# Side-chain swaps in an antibody Fv against a DUF1311 protein

The surface covered by this antibody Fv was largely helical, with leucine and aromatic side chains set among charged and polar ones. It belonged to a DUF1311 domain-containing protein from Bradyrhizobium. Every structure and binding outcome described here was predicted by computation, and none was measured.

Target sequence: MLDCGKAEIDKWDTRLNSAYQVLLAKSKGEAHAQLQTEQRAWLKHHLSETHRLAADPDNGSVAFLDSQAFELKDITDRTLLLERRANQ

Starting Fv: VH: EVQLVQSGAEVKKPGESLKISCKGSGYDITDYSIGWVRQMPGKGLEWMGDINLDNSDTTYSEKFKVQVTISADKSISTAYLQWSSLKASDTAMYYCARLSRGPRLLPYDYFDYWGQGTLVTVSS VL: DIVMTQTPLSLSVTPGQPASISCRSSQSLDFDGVPLFLHWYLQKPGQSPQLLIYKVFFRFSGVPDRFSGSGSGTDFTLKISRVEAEDVGVYYCSQSKQLPLTFGQGTKVEIK

Binder residues carry the label VH or VL, and numbering is sequential along each chain. Each design made one swap in the parent sequence, meaning the best sequence up to that point.

## VL S61Y

VL S61, in CDR-L2, hydrogen-bonded to target D3 and rested against it. The complex with tyrosine here was predicted to be about as tight as that of the parent sequence, which was kept. The variant could not be placed confidently on the target, so its contacts offered no explanation.

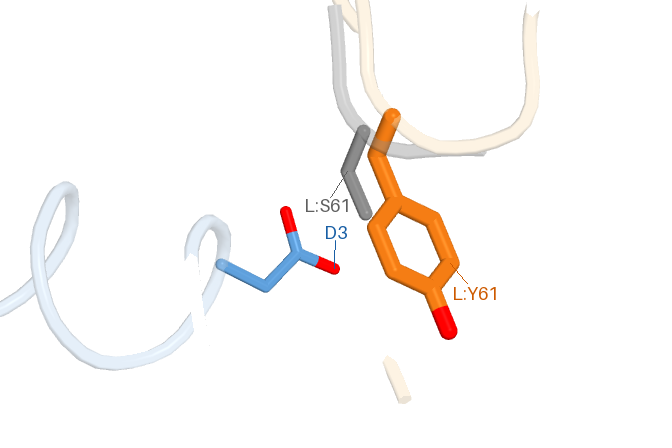
VL S61Y beside target D3, with the old side chain in gray, the new one in orange and target residues in blue. Throughout, dashed lines are the polar contacts of just the one model drawn; the discussion ignores those that don't recur across predictions.

## VL D32S

VL D32, in CDR-L1, formed a salt bridge with target R40 and lay against target K44. The predicted effect of serine on binding was unfavorable, and aspartate stayed. No reliable pose emerged, but removing a negative charge beside two basic side chains plausibly cost an electrostatic attraction.

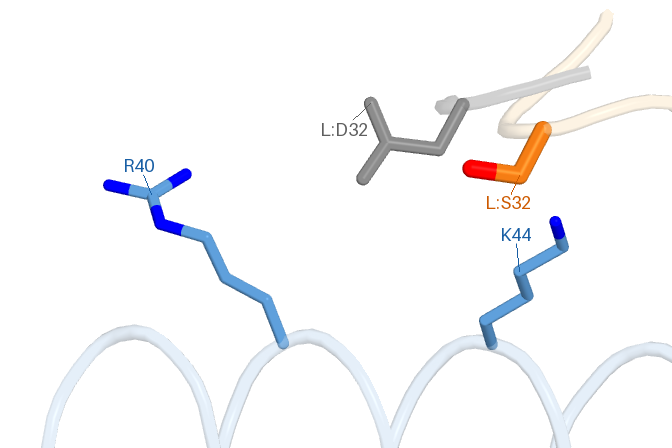
VL D32S with target R40 and K44.

## VL L36M

VL L36, also in CDR-L1, made a nonpolar contact with target L47. Methionine, compared with the parent sequence, was predicted to reduce affinity and was not carried forward. Its position was uncertain. Both residues are hydrophobic, so the branched, less flexible leucine may simply have fitted better.

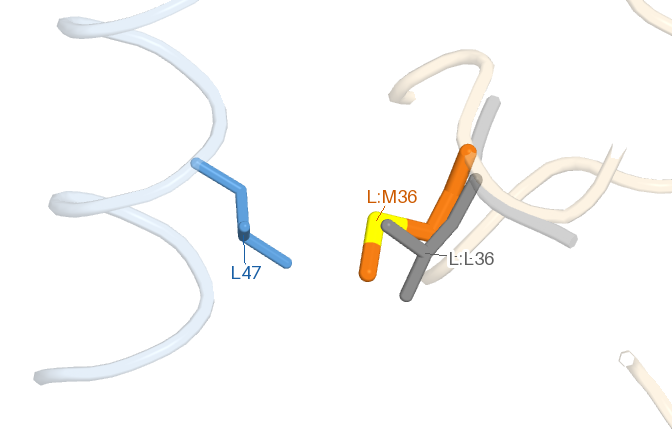
VL L36M with target L47.

## VL V34D

VL V34 leaned on target L47 from the same loop. In summary, the swap to aspartate was a predicted setback, and valine remained. The model gave no dependable contacts. A carboxylate is costly to strip of water, and a neighboring leucine would probably have offered little in return.

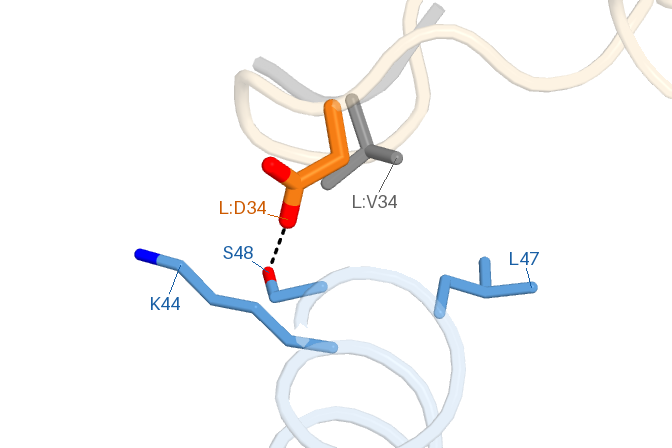
VL V34D with target K44, L47 and S48.

## VH D112W

VH D112, in CDR-H3, formed a salt bridge with target K6 while lying near the like charge of target D10. The modelled complex bearing tryptophan was likely looser than that of the parent sequence, so the swap was dropped. Its geometry was unresolved, although losing the salt bridge may have outweighed any relief from repulsion.

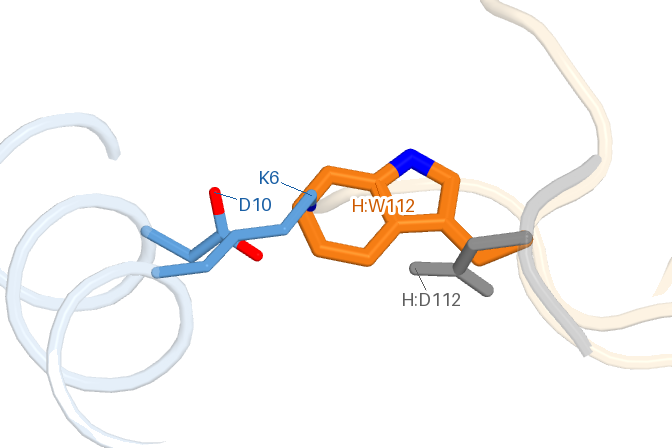
VH D112W, laid onto the pose of the parent sequence, with target K6 and D10.

## VL F60H

VL F60, in CDR-L2, lay against target K6. Histidine had essentially no predicted effect on binding, and the parent sequence was retained. The new ring made no consistent target contact. Elsewhere, VH S100 lost its hydrogen bond to target K6, VH Y110 its packing against that lysine, and VH L106 its packing against target L43. The contacts did not explain why these losses were tolerated.

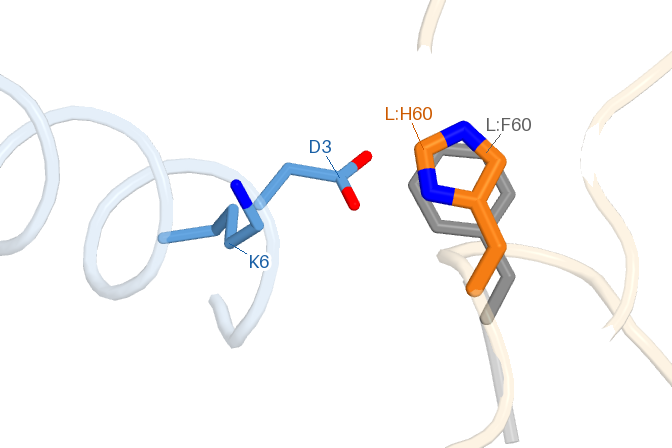
VL F60H with target D3 and K6.

## VH R101M

VH R101, in CDR-H3, only grazed target D10, D13 and T14. Methionine was predicted to lower affinity relative to the parent sequence, and arginine stayed. No trustworthy pose was obtained. Charges act beyond touching distance, so arginine may have complemented the two target aspartates in a way that a neutral chain could not.

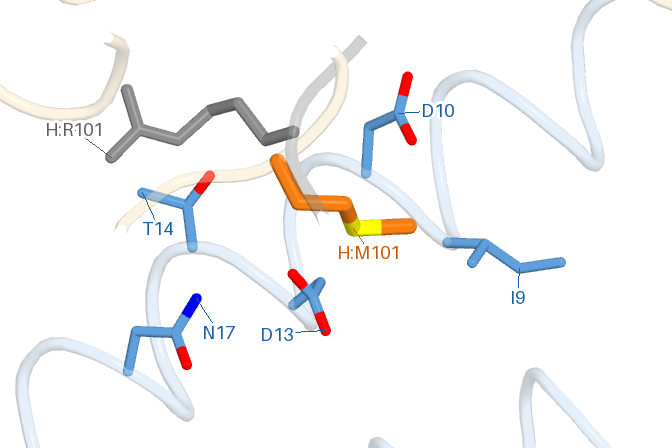
VH R101M with target I9, D10, D13, T14 and N17.

## VH R104V

VH R104, further along CDR-H3, rested against target N17. The swap to valine amounted to a predicted improvement, and this design became the parent sequence.

Valine packed against both target N17 and Y20, and its backbone hydrogen-bonded to N17. The framework residue VL Y54 also gained contact with target K6. A short, branched side chain probably suited the aromatic surface and let the main chain settle within hydrogen-bonding reach.

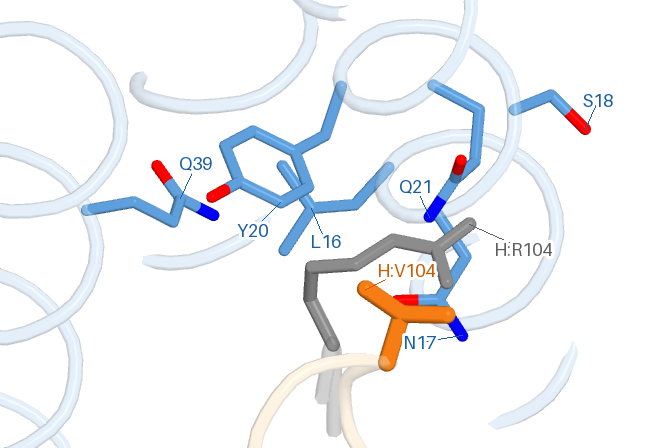
VH R104V with target N17, Y20 and their neighbors.

## VH R101Y

In the new parent sequence, VH R101 just brushed target D13. The complex carrying tyrosine was predicted to be looser, and the swap was set aside. Its contacts could not be assigned with confidence. Neither a flexible neutral chain nor an aromatic ring had matched arginine, which suggested a role for its charge or for its influence on loop shape.

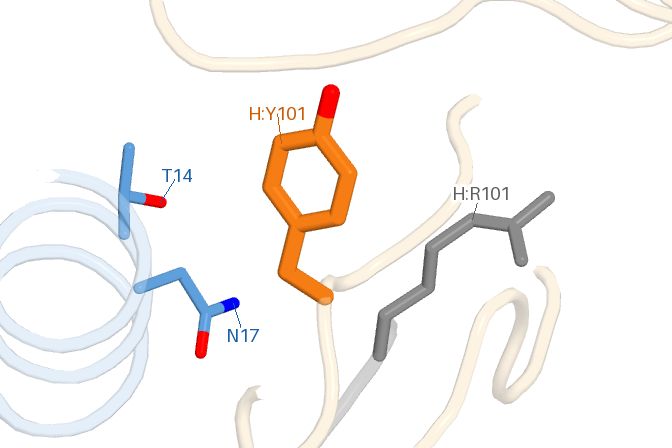
VH R101Y with target T14 and N17.

## VH D112Q

VH D112 still paired with target K6, close to target D10. The computed effect of glutamine on binding was unfavorable, so aspartate was kept. The pose was again uncertain. Since glutamine is polar and much smaller than tryptophan, the missing negative charge was a likelier common explanation than bulk.

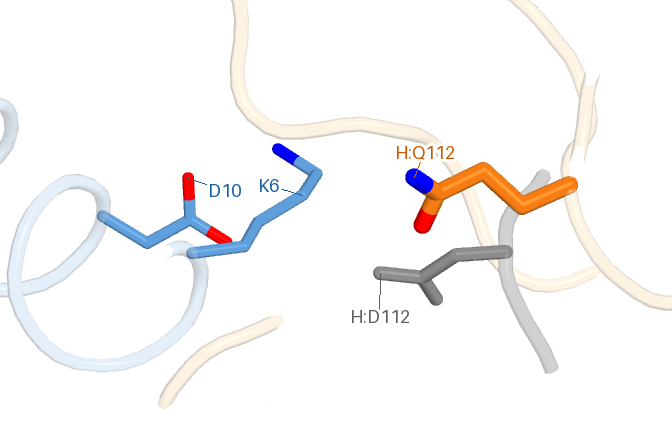
VH D112Q with target K6 and D10.

## VH Y110N

VH Y110, in CDR-H3, packed against target K6. Asparagine was predicted to roughly preserve affinity, and the parent sequence went forward unchanged. The smaller residue scarcely reached the lysine. Meanwhile, VH D31 gained a backbone hydrogen bond to target T14, and VH L105 shifted its packing from target Y20 to L43. These adjustments may have offset the loss of the ring.

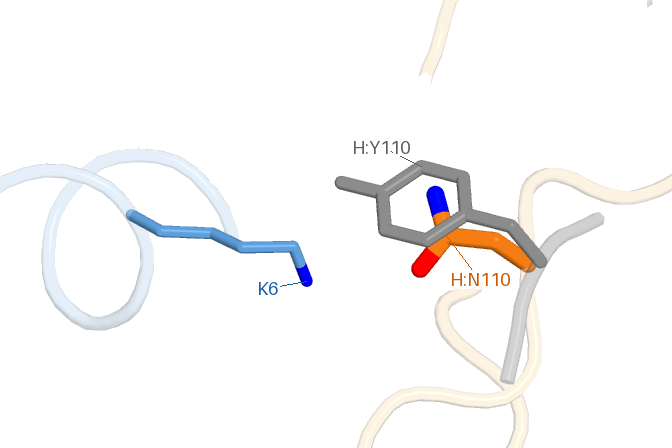
VH Y110N with target K6.

## VH Y108F

VH Y108, in CDR-H3, had no persistent contact with the target. Phenylalanine, which lacks only the hydroxyl, was a computed setback and was not adopted. There was no reliable pose, and target contacts did not explain the result. The hydroxyl might have supported the binder's own loop structure.

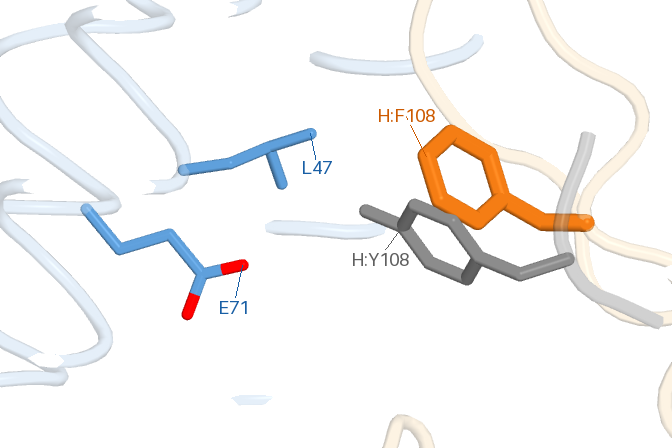
VH Y108F with target L47 and E71.

## VH L105E

VH L105, in CDR-H3, lay against target Y20, Q39 and R40. The modelled complex with glutamate was likely tighter than that of the parent sequence, and the swap was carried forward alongside VH R104V.

Glutamate kept the packing against target Y20 and added a hydrogen bond to it. This partly polar site probably suited a side chain with both methylene groups for packing and a hydrogen-bond acceptor at its tip. The positive charge of target R40 may also have helped.

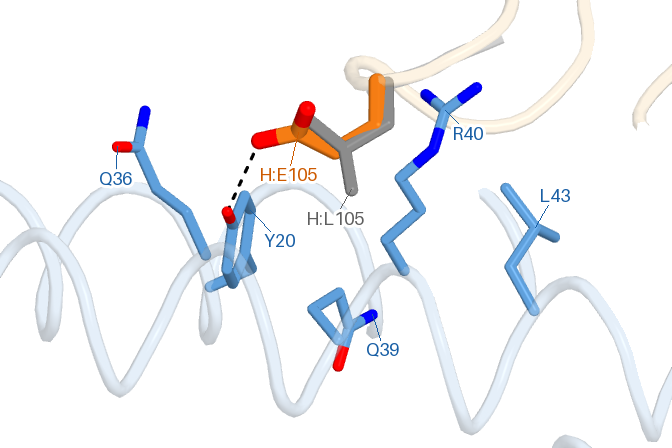
VH L105E with target Y20, Q36, Q39, R40 and L43.

## VL F57I

VL F57, in CDR-L2, rested on target H51. Isoleucine, compared with the parent sequence, was predicted to enhance affinity greatly, and this design became the new parent sequence.

Isoleucine retained contact with target H51 and also reached A54 and A55, while VL V34 gained packing against target K44. Alanines leave a shallow nonpolar patch on a helix, and a branched aliphatic side chain probably fitted this one more closely than a broad, flat ring.

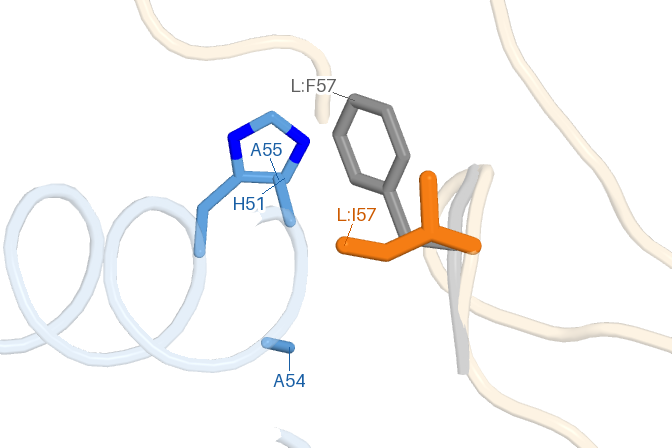
VL F57I with target H51, A54 and A55.

## VH G102E

VH G102, in CDR-H3, made a backbone hydrogen bond to target N17. The predicted effect of glutamate on binding was unfavorable, and glycine was retained.

The backbone bond survived, and VH R101 gained a salt bridge with target D13. VH R98 also ceased to lie near the like charge of target K6. However, VH Y32 lost both its hydrogen bond and its packing with target D10. Replacing a flexible glycine may have shifted the loops at a cost greater than the electrostatic gains.

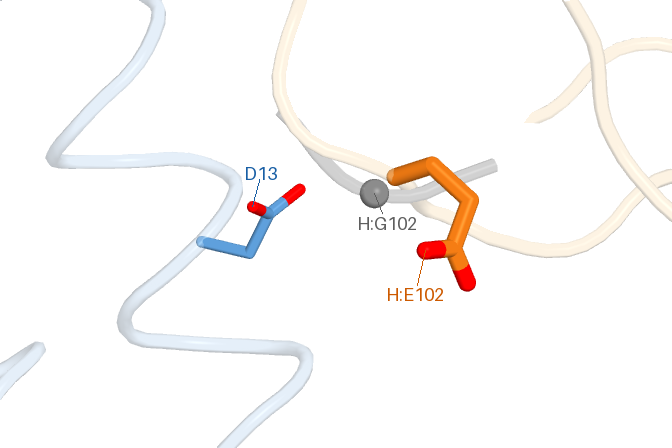
VH G102E with target D13.

## VH R104V, VH L105E and VL F57I together

The best design overall carried these three swaps. It was predicted to bind far better than the starting Fv, and its interface was modelled with confidence.

Final Fv: VH: EVQLVQSGAEVKKPGESLKISCKGSGYDITDYSIGWVRQMPGKGLEWMGDINLDNSDTTYSEKFKVQVTISADKSISTAYLQWSSLKASDTAMYYCARLSRGPVELPYDYFDYWGQGTLVTVSS VL: DIVMTQTPLSLSVTPGQPASISCRSSQSLDFDGVPLFLHWYLQKPGQSPQLLIYKVIFRFSGVPDRFSGSGSGTDFTLKISRVEAEDVGVYYCSQSKQLPLTFGQGTKVEIK

In this complex, VH E105 formed a salt bridge with target R40, while VL D32, the original partner of that arginine, paired with target K44. VL K55 made a further salt bridge with target E71.

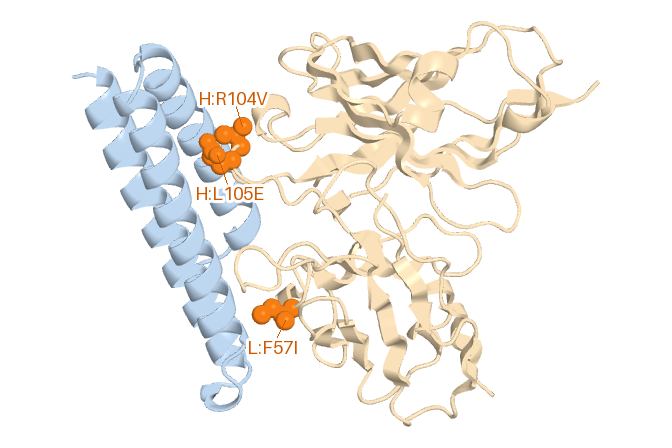
The whole final complex, with the target in pale blue, the binder in pale orange and the side chains that differ from the start as orange spheres.

## What the target wanted from a binder

The predictions favored compact, branched hydrophobic side chains at two sites: isoleucine at VL 57 against target H51, A54 and A55, which gave the largest gain, and valine at VH 104 against target N17 and Y20. Around target L47, they favored keeping VL V34 and L36 over a charged or a more flexible replacement, respectively.

They also favored acidic residues facing the target's basic ones, with VH D112 at target K6, VH E105 at target R40 and Y20, and VL D32 at target K44. VL 60, VL 61 and VH 110 each tolerated the one alternative tried, without predicted benefit.

The swaps to avoid, by these predictions, included neutralizing VL D32 or VH D112 and replacing VH R101, G102 or Y108. Those last three had little or no side-chain contact with the target, yet every replacement tried lowered the expected affinity.